# Designing a minibinder for a Bacteroidales PqqD family protein

An exposed β-strand poses a double chemical problem. Its backbone needs hydrogen-bond partners, while the side chains around it call for a matching pattern of nonpolar and polar groups. Any polar atom that a binder shields from water needs a new partner. The target here, a PqqD family protein from Bacteroidales, presents such a strand among helices and loops.

Target sequence: MVLNPKAGVKLRKVGNQYMIVEANEENANMSDVYSLNHTAALLWQQVEKGGTTPDMLADYLCENFEIDKEVAINDIERQMAEWKSFGLLL

Starting minibinder, 63 residues: PPLLFYNKRVVLSFNPDGEDGEEEFEKILDDFFEEYQKKYGDIDSPEDLEIFLKAFKEYLKSQ

Predicted complex (target, then binder):
């Protein structure tokens, strides 16, 4: 299942930190900002490329950290569920 | 294995005139950050970012 970021959200680096900025379509007078650590920012960048699946993100984690694929899959599932709960993923 | 951290939700009141509000927001943010950095230094931690966002929120209210 390809992960689809909500349209109109952007990842930004502010100094040495990262955030996602979202225009609130239901309330045009509001913008939401989400602070990310570096690891979360790397994952979001993979999703922004398009055509990214949870399995591909798990492989990405395995390539960049010394963890088992099963652990990576579980970590990714938790992260994607949370981003979906915020409405950042469709 | 790294733990994934995120997400302090900060709600900003910003409503640009026009369809490209995202681009206007980006410019306002970038301009404010440049002046902030000159006065207060770099943003090097999550705590620094939180302080910056609070200042930015107050700036937006004053516009």
């Amino acid at each position: 299942m390809v992960l689809n970021p909500k349209a109109g959200v952007k990842l930004r680096k502010v100094g040495n930190q990262y955030m996602i900025v979202e225009a609130n379509e239901e309330n045009a007078n509001m913008s939401d900002v989400y602070s990310l650590n570096h690891t979360a920012a790397l994952l979001w960048q993979q999703v922004e490329k398009g055509g990214t699946t949870p399995d591909m993100l798990a492989d990405y984690l395995c390539e960049n950290f010394e963890i088992d694929k099963e652990v990576a899959i579980n970590d990714i599932e938790r992260q994607m569920a949370e981003w979906k709960s915020f409405g950042l993923l469709l | 294995p790294p733990l994934l951290f995120y997400n302090k939700r900060v709600v900003l009141s910003f409503n640009p005139d026009g369809e490209d509000g995202e681009e206007e927001f980006e410019k306002i943010l970038d301009d404010f950050f440049e002046e902030y950095q000159k006065k207060y230094g770099d943003i090097d931690s999550p705590e620094d970012l939180e302080i910056f966002l609070k200042a930015f929120k107050e700036y937006l209210k004053s516009q």

In the starting model, the binder's strand pairs with target S31, V33 and S35, and its helices cover target V14, M19 and V21. All structures and outcomes here are model predictions, and none comes from an experiment. Each mutant is made from the best design so far, called the reference, and compared with it.

## 1. Position 4

Changing L to D at position 4, in the binder's N-terminal loop, leaves predicted binding essentially unchanged. The leucine lies against target T39, L43 and Q79. The aspartate gives up that packing and forms a backbone-mediated hydrogen bond with target N37, while binder F5 settles against T39. These gains may offset the lost nonpolar contact. The starting design remains the reference.

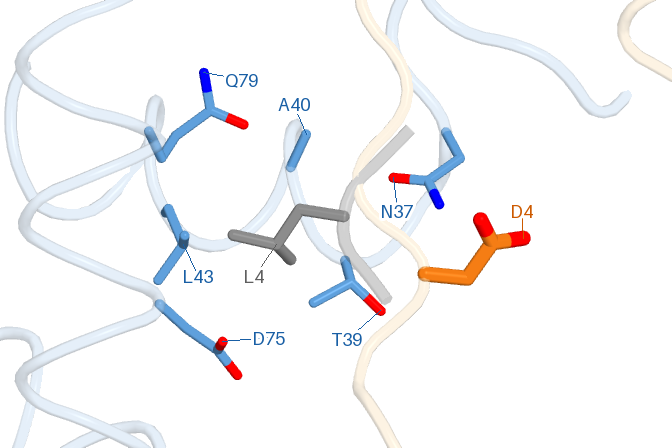
L to D at position 4, with the old side chain gray, the new one orange, and target residues including N37, T39, L43 and Q79 blue. The close-ups each come from a single predicted structure, whose polar contacts are dashed; the text counts only contacts that most of the models share.

## 2. Positions 13, 14 and 29

This mutant combines S to N at strand position 13, F to M at loop position 14 and L to F at position 29 in the first helix. The calculation has no clear preference.

Position 13 only grazes the target either way. M14 touches target S31 but lacks the main-chain bond of F14 to target N29. The larger F29 reaches target R12 and V14 as well as M19, while contacts with target L43 and G15 disappear elsewhere. Gains and losses plausibly cancel, and the reference stands.

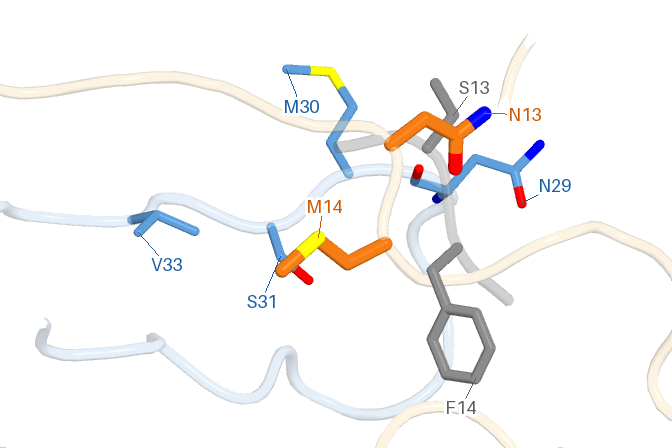
F to M at position 14 and S to N at position 13, with target N29, M30, S31 and V33.

## 3. Positions 10 and 46

V to T at strand position 10, together with P to L at position 46 in the second helix, is predicted to boost binding. Threonine, β-branched like valine, preserves the backbone pairing with target V33. L46 only brushes target Q17, L36 and N37, much as proline brushes Q17.

The clearer changes lie elsewhere: binder E50 hydrogen-bonds to target S35, and binder F5 and L29 meet target T39 and R12, although binder L4 leaves target L43. The benefit may come from reseating the binder, and neither substitution can be credited alone. Both are carried forward.

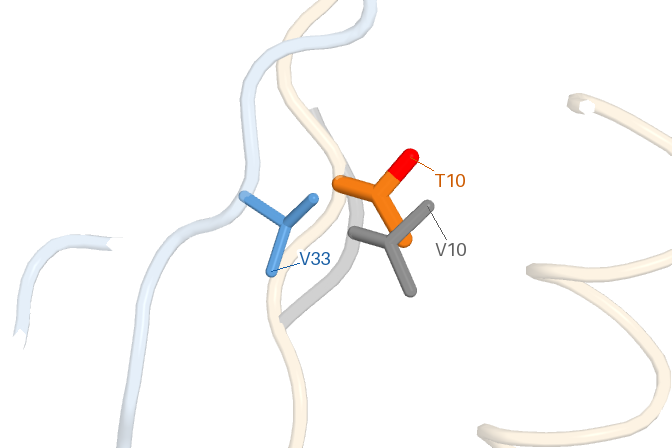
V to T at position 10, beside target V33.

## 4. Positions 3, 12 and 22

With L to G at loop position 3, L to Q at strand position 12 and E to T at position 22 in the first helix, predicted binding is reduced. L12 pairs with the backbone of target S31 and covers target V33, whereas the polar Q12 does neither. G3 gains a backbone hydrogen bond to target N37, but T22 scarcely reaches target A23, where the glutamate rests. Binder N7 also loses packing against target E82 and F86. A loosened strand is one possible cause, and all three substitutions are dropped.

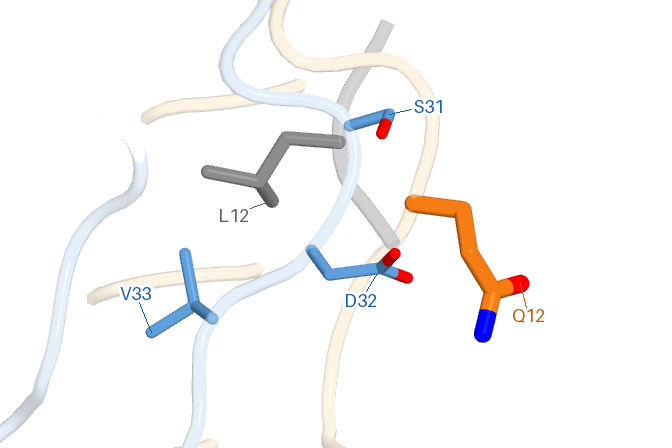
L to Q at position 12, with target S31, D32 and V33.

## 5. Position 50

Substituting E to N at position 50, in the second helix, makes no appreciable difference to predicted binding. Both residues hydrogen-bond to target S35, which suggests that a neutral amide serves here about as well as a carboxylate. The reference keeps E50.

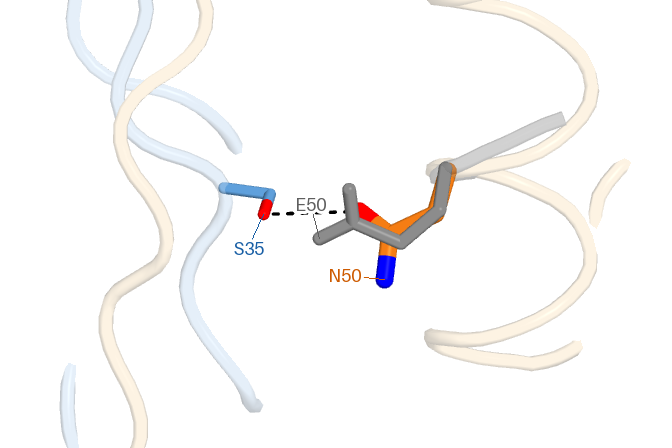
E to N at position 50, next to target S35.

## 6. Position 4

L to A at loop position 4 is expected neither to help nor to hurt. In this reference, L4 hydrogen-bonds to target N37 through the backbone, and alanine does the same. Together with the aspartate result, this suggests that a large side chain is dispensable here. L4 stays.

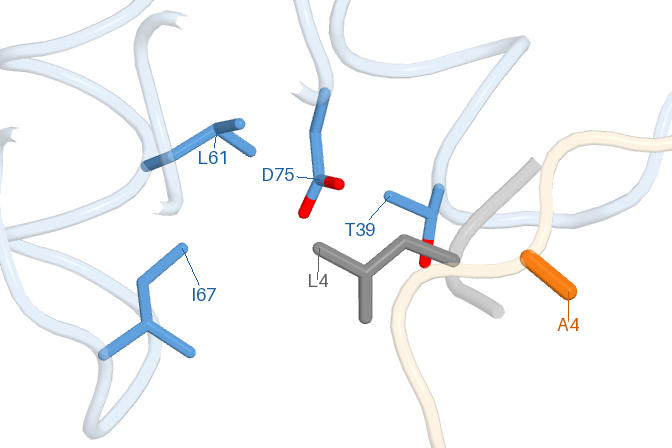
L to A at position 4, with target T39, L61, I67 and D75.

## 7. Position 22

E to M at position 22, in the first helix, is favored by the calculation. Glutamate rests against target A23, and methionine extends that contact to target V21. A flexible, uncharged side chain probably suits these nonpolar residues better than a carboxylate, which is costly to take out of water. Farther away, binder L4 gains contact with target T39 and L61, and binder T10 with target V33. This mutant becomes the reference.

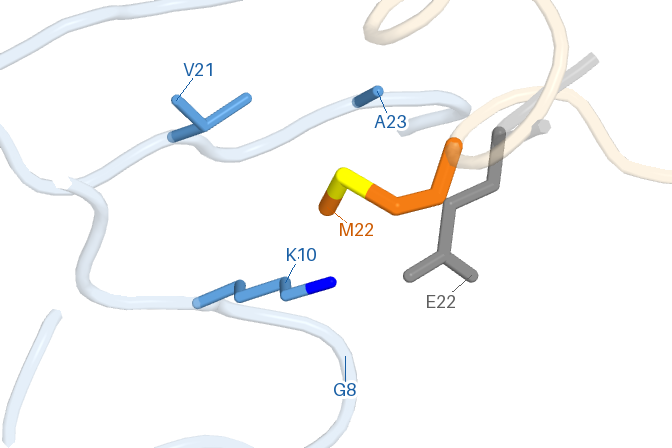
E to M at position 22, among target G8, K10, V21 and A23.

## 8. Positions 7 and 11

Two strand substitutions, N to T at position 7 and V to T at position 11, improve predicted binding. N7 hydrogen-bonds to target Q79, E82 and W83. T7 keeps only the bond to W83, but nestles among target Y34, L36, W83 and F86, a largely aromatic setting that may suit its methyl group. T11 retains valine's contact with target M30 and adds a hydrogen bond to target D32.

Binder L3 also moves onto target L61, F65 and I67, while binder L4 and L29 shed some packing. The contributions cannot be separated, and both threonines enter the reference.

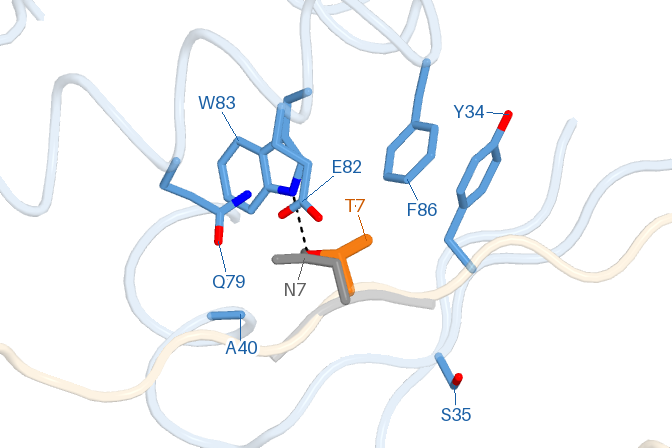
N to T at position 7, with target residues including Y34, Q79, E82, W83 and F86.

## 9. Positions 6 and 9

Pairing Y to E at loop position 6 with R to K at strand position 9 is predicted to diminish binding. E6 keeps the backbone bonds to target N37 but loses tyrosine's packing there. Like arginine, K9 lies against target D32, Y34 and F86, and it adds a salt bridge to D32. Binder L3, however, leaves target L61, F65 and I67, a loss that may outweigh the new ion pair. The reference is retained.

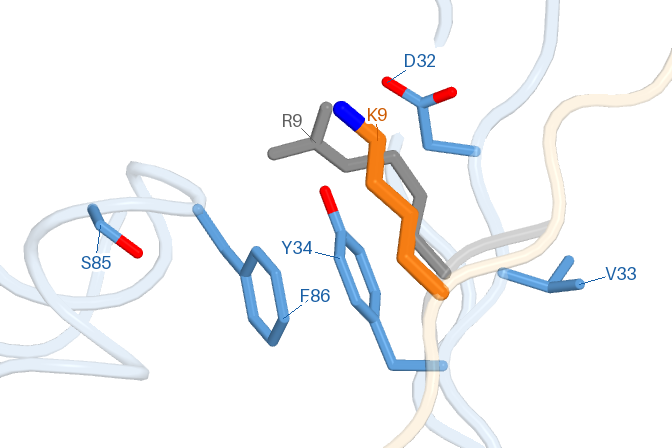
R to K at position 9, with target residues including D32, Y34 and F86.

## 10. Positions 9, 15 and 21

Here R to K at position 9 accompanies N to K at loop position 15 and G to P at position 21 in the first helix. Predicted binding is improved.

K9 again forms the salt bridge with target D32, now with binder L3 undisturbed. K15 leans on target N29, which asparagine only skims. P21 makes glancing contact with target A23 and N24 and may stiffen a position that glycine leaves flexible. Any of these could contribute, and all three are kept.

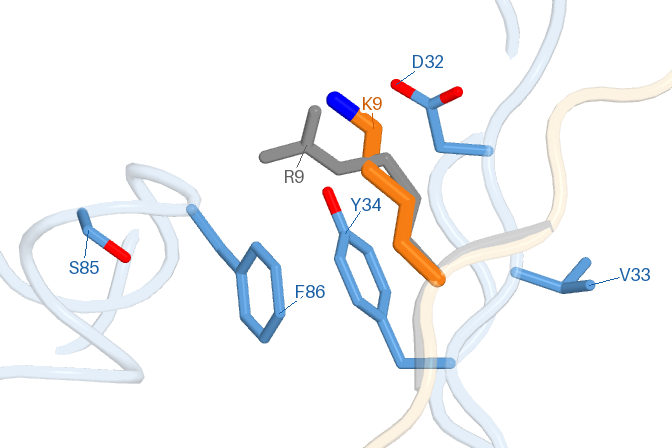
R to K at position 9, shown near target D32, V33, Y34, S85 and F86.

## 11. Position 6

On its own, Y to E at position 6 is disfavored by the calculation. Glutamate preserves the backbone bonds and packing with target N37 but lacks tyrosine's contact with target S35. Binder L3 again comes off target L61, F65 and I67, and new contacts elsewhere apparently do not compensate. The aromatic ring may help position the whole loop, and its removal could account for the result of mutant 9. Y6 is retained.

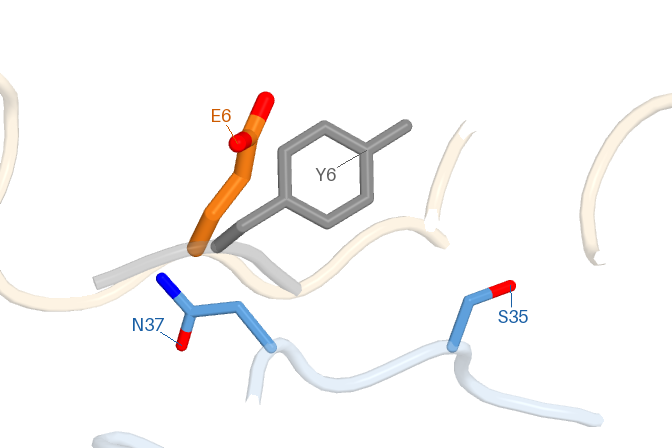
Y to E at position 6, beside target S35 and N37.

## 12. Positions 1 and 6

P to N at position 1, the binder's N-terminus, combined with Y to E at position 6, is expected to hurt. Either residue at position 1 is peripheral to the interface. E6 again lacks the contact with target S35. This time binder L3 loses its backbone bond to target D75, and binder M22 parts from target K10. The asparagine does not appear to rescue E6, so neither is adopted.

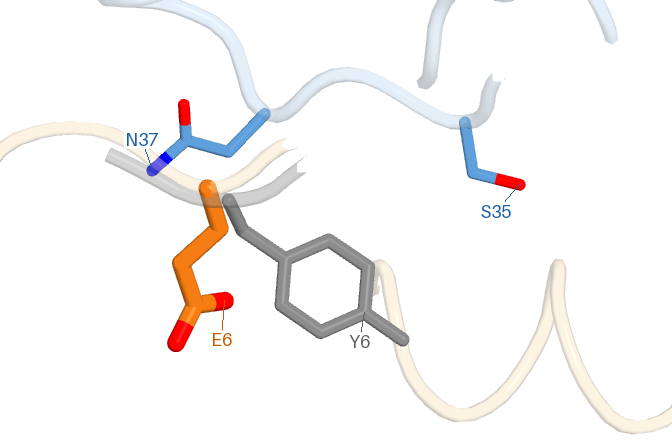
Target S35 and N37 alongside the Y to E substitution at binder position 6.

## 13. Position 3

After L to P at loop position 3, predicted binding is reduced. Leucine fits against target L61, F65 and I67 and makes a backbone hydrogen bond to target D75. Proline loses all of these and only brushes target N37. Its short ring, restricted backbone and missing amide hydrogen could each be responsible. The reference keeps L3.

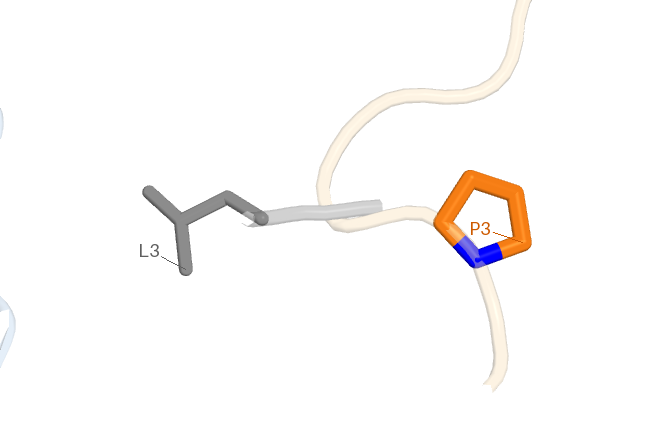
L to P at position 3, with the old binder laid onto the new pose and no target residue close enough to draw.

## 14. Positions 10, 12 and 46

T to V at position 10 and L to V at position 12, both in the strand, come with L to A at helical position 46. The calculation disfavors the combination.

Backbone pairing survives, but both strand residues lose their packing against target V33, with V12 touching target S31 instead. The small A46 gives up leucine's contact with target N37, and binder L3 leaves its hydrophobic patch. Side-chain coverage therefore seems to matter beyond the pairing itself, although no single loss is isolated. The mutant is set aside.

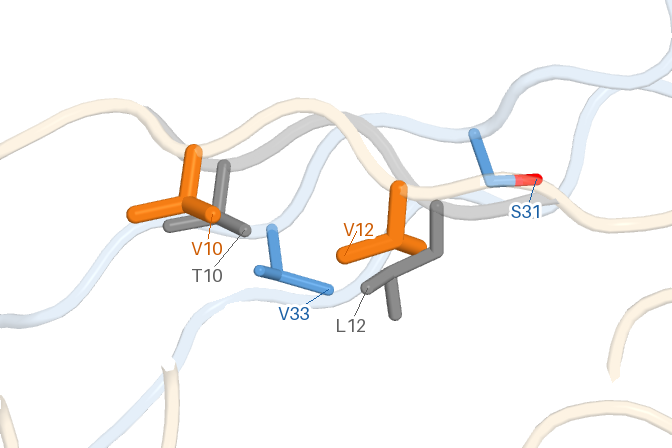
L to V at position 12 and T to V at position 10, with target S31 and V33.

## 15. Positions 2, 8 and 15

P to Y at loop position 2, K to A at strand position 8 and K to T at loop position 15 are together predicted to diminish binding. Position 2 stays at the margin, near target R78. A8 keeps the main-chain pairing with target S35 and adds a backbone bond to it, while T15 trades packing against target N29 for a hydrogen bond. These contacts do not explain the decline. The reference stands.

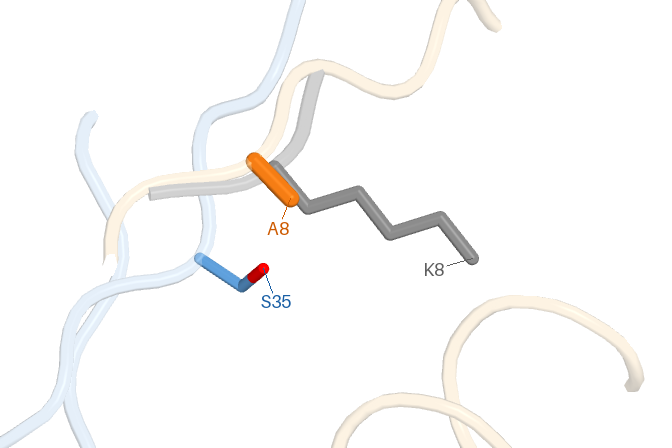
K to A at position 8, next to target S35.

## 16. Positions 6 and 13

Y to E at position 6 with S to P at strand position 13 is expected to hurt binding. Serine and proline both make only slight contact with target N29. E6 once more lacks the packing against target S35, and binder L3 withdraws from target L61, F65 and I67. The pattern resembles that of E6 alone, so any added cost of proline is uncertain. Neither substitution is kept.

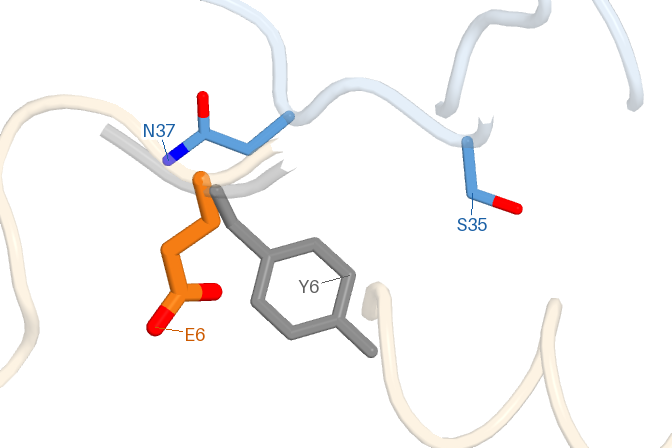
Y to E at position 6, shown with target S35 and N37.

## What the target asks of a binder

The best design overall is mutant 10, whose predicted binding is far better than that of the start. Its new residues are T7, K9, T10, T11, K15, P21, M22 and L46.

Final sequence: PPLLFYTKKTTLSFKPDGEDPMEEFEKILDDFFEEYQKKYGDIDSLEDLEIFLKAFKEYLKSQ

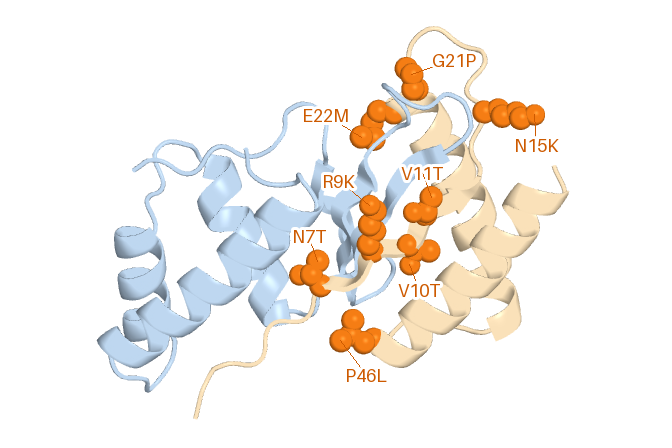
The whole final complex, with the target pale blue, the binder pale orange and side chains that differ from the start as orange spheres.

The predictions favor a binder strand that pairs with target S31, V33 and S35 and also covers the neighboring side chains. Threonine offers both packing and hydrogen bonding, at position 7 with target W83 and at position 11 with target M30 and D32. Binder K9 complements the charge of D32, and binder T10 and L12 cover V33. These preferences are inferred from combined substitutions.

Single substitutions support leucine at position 3 for the patch of target L61, F65 and I67, aromatic tyrosine at position 6 beside target S35 and N37, and nonpolar methionine at position 22 against target V21 and A23. Other modelled contacts are untested by substitution: binder F5 lies against the target's helices, binder F33, L49 and F52 surround target V14, and binder E26 and D30 pair with target R12.

Positions 4 and 50 tolerate the replacements tried. The predictions argue against proline at position 3, glutamate at position 6 and, less certainly, a polar or shorter side chain at position 12.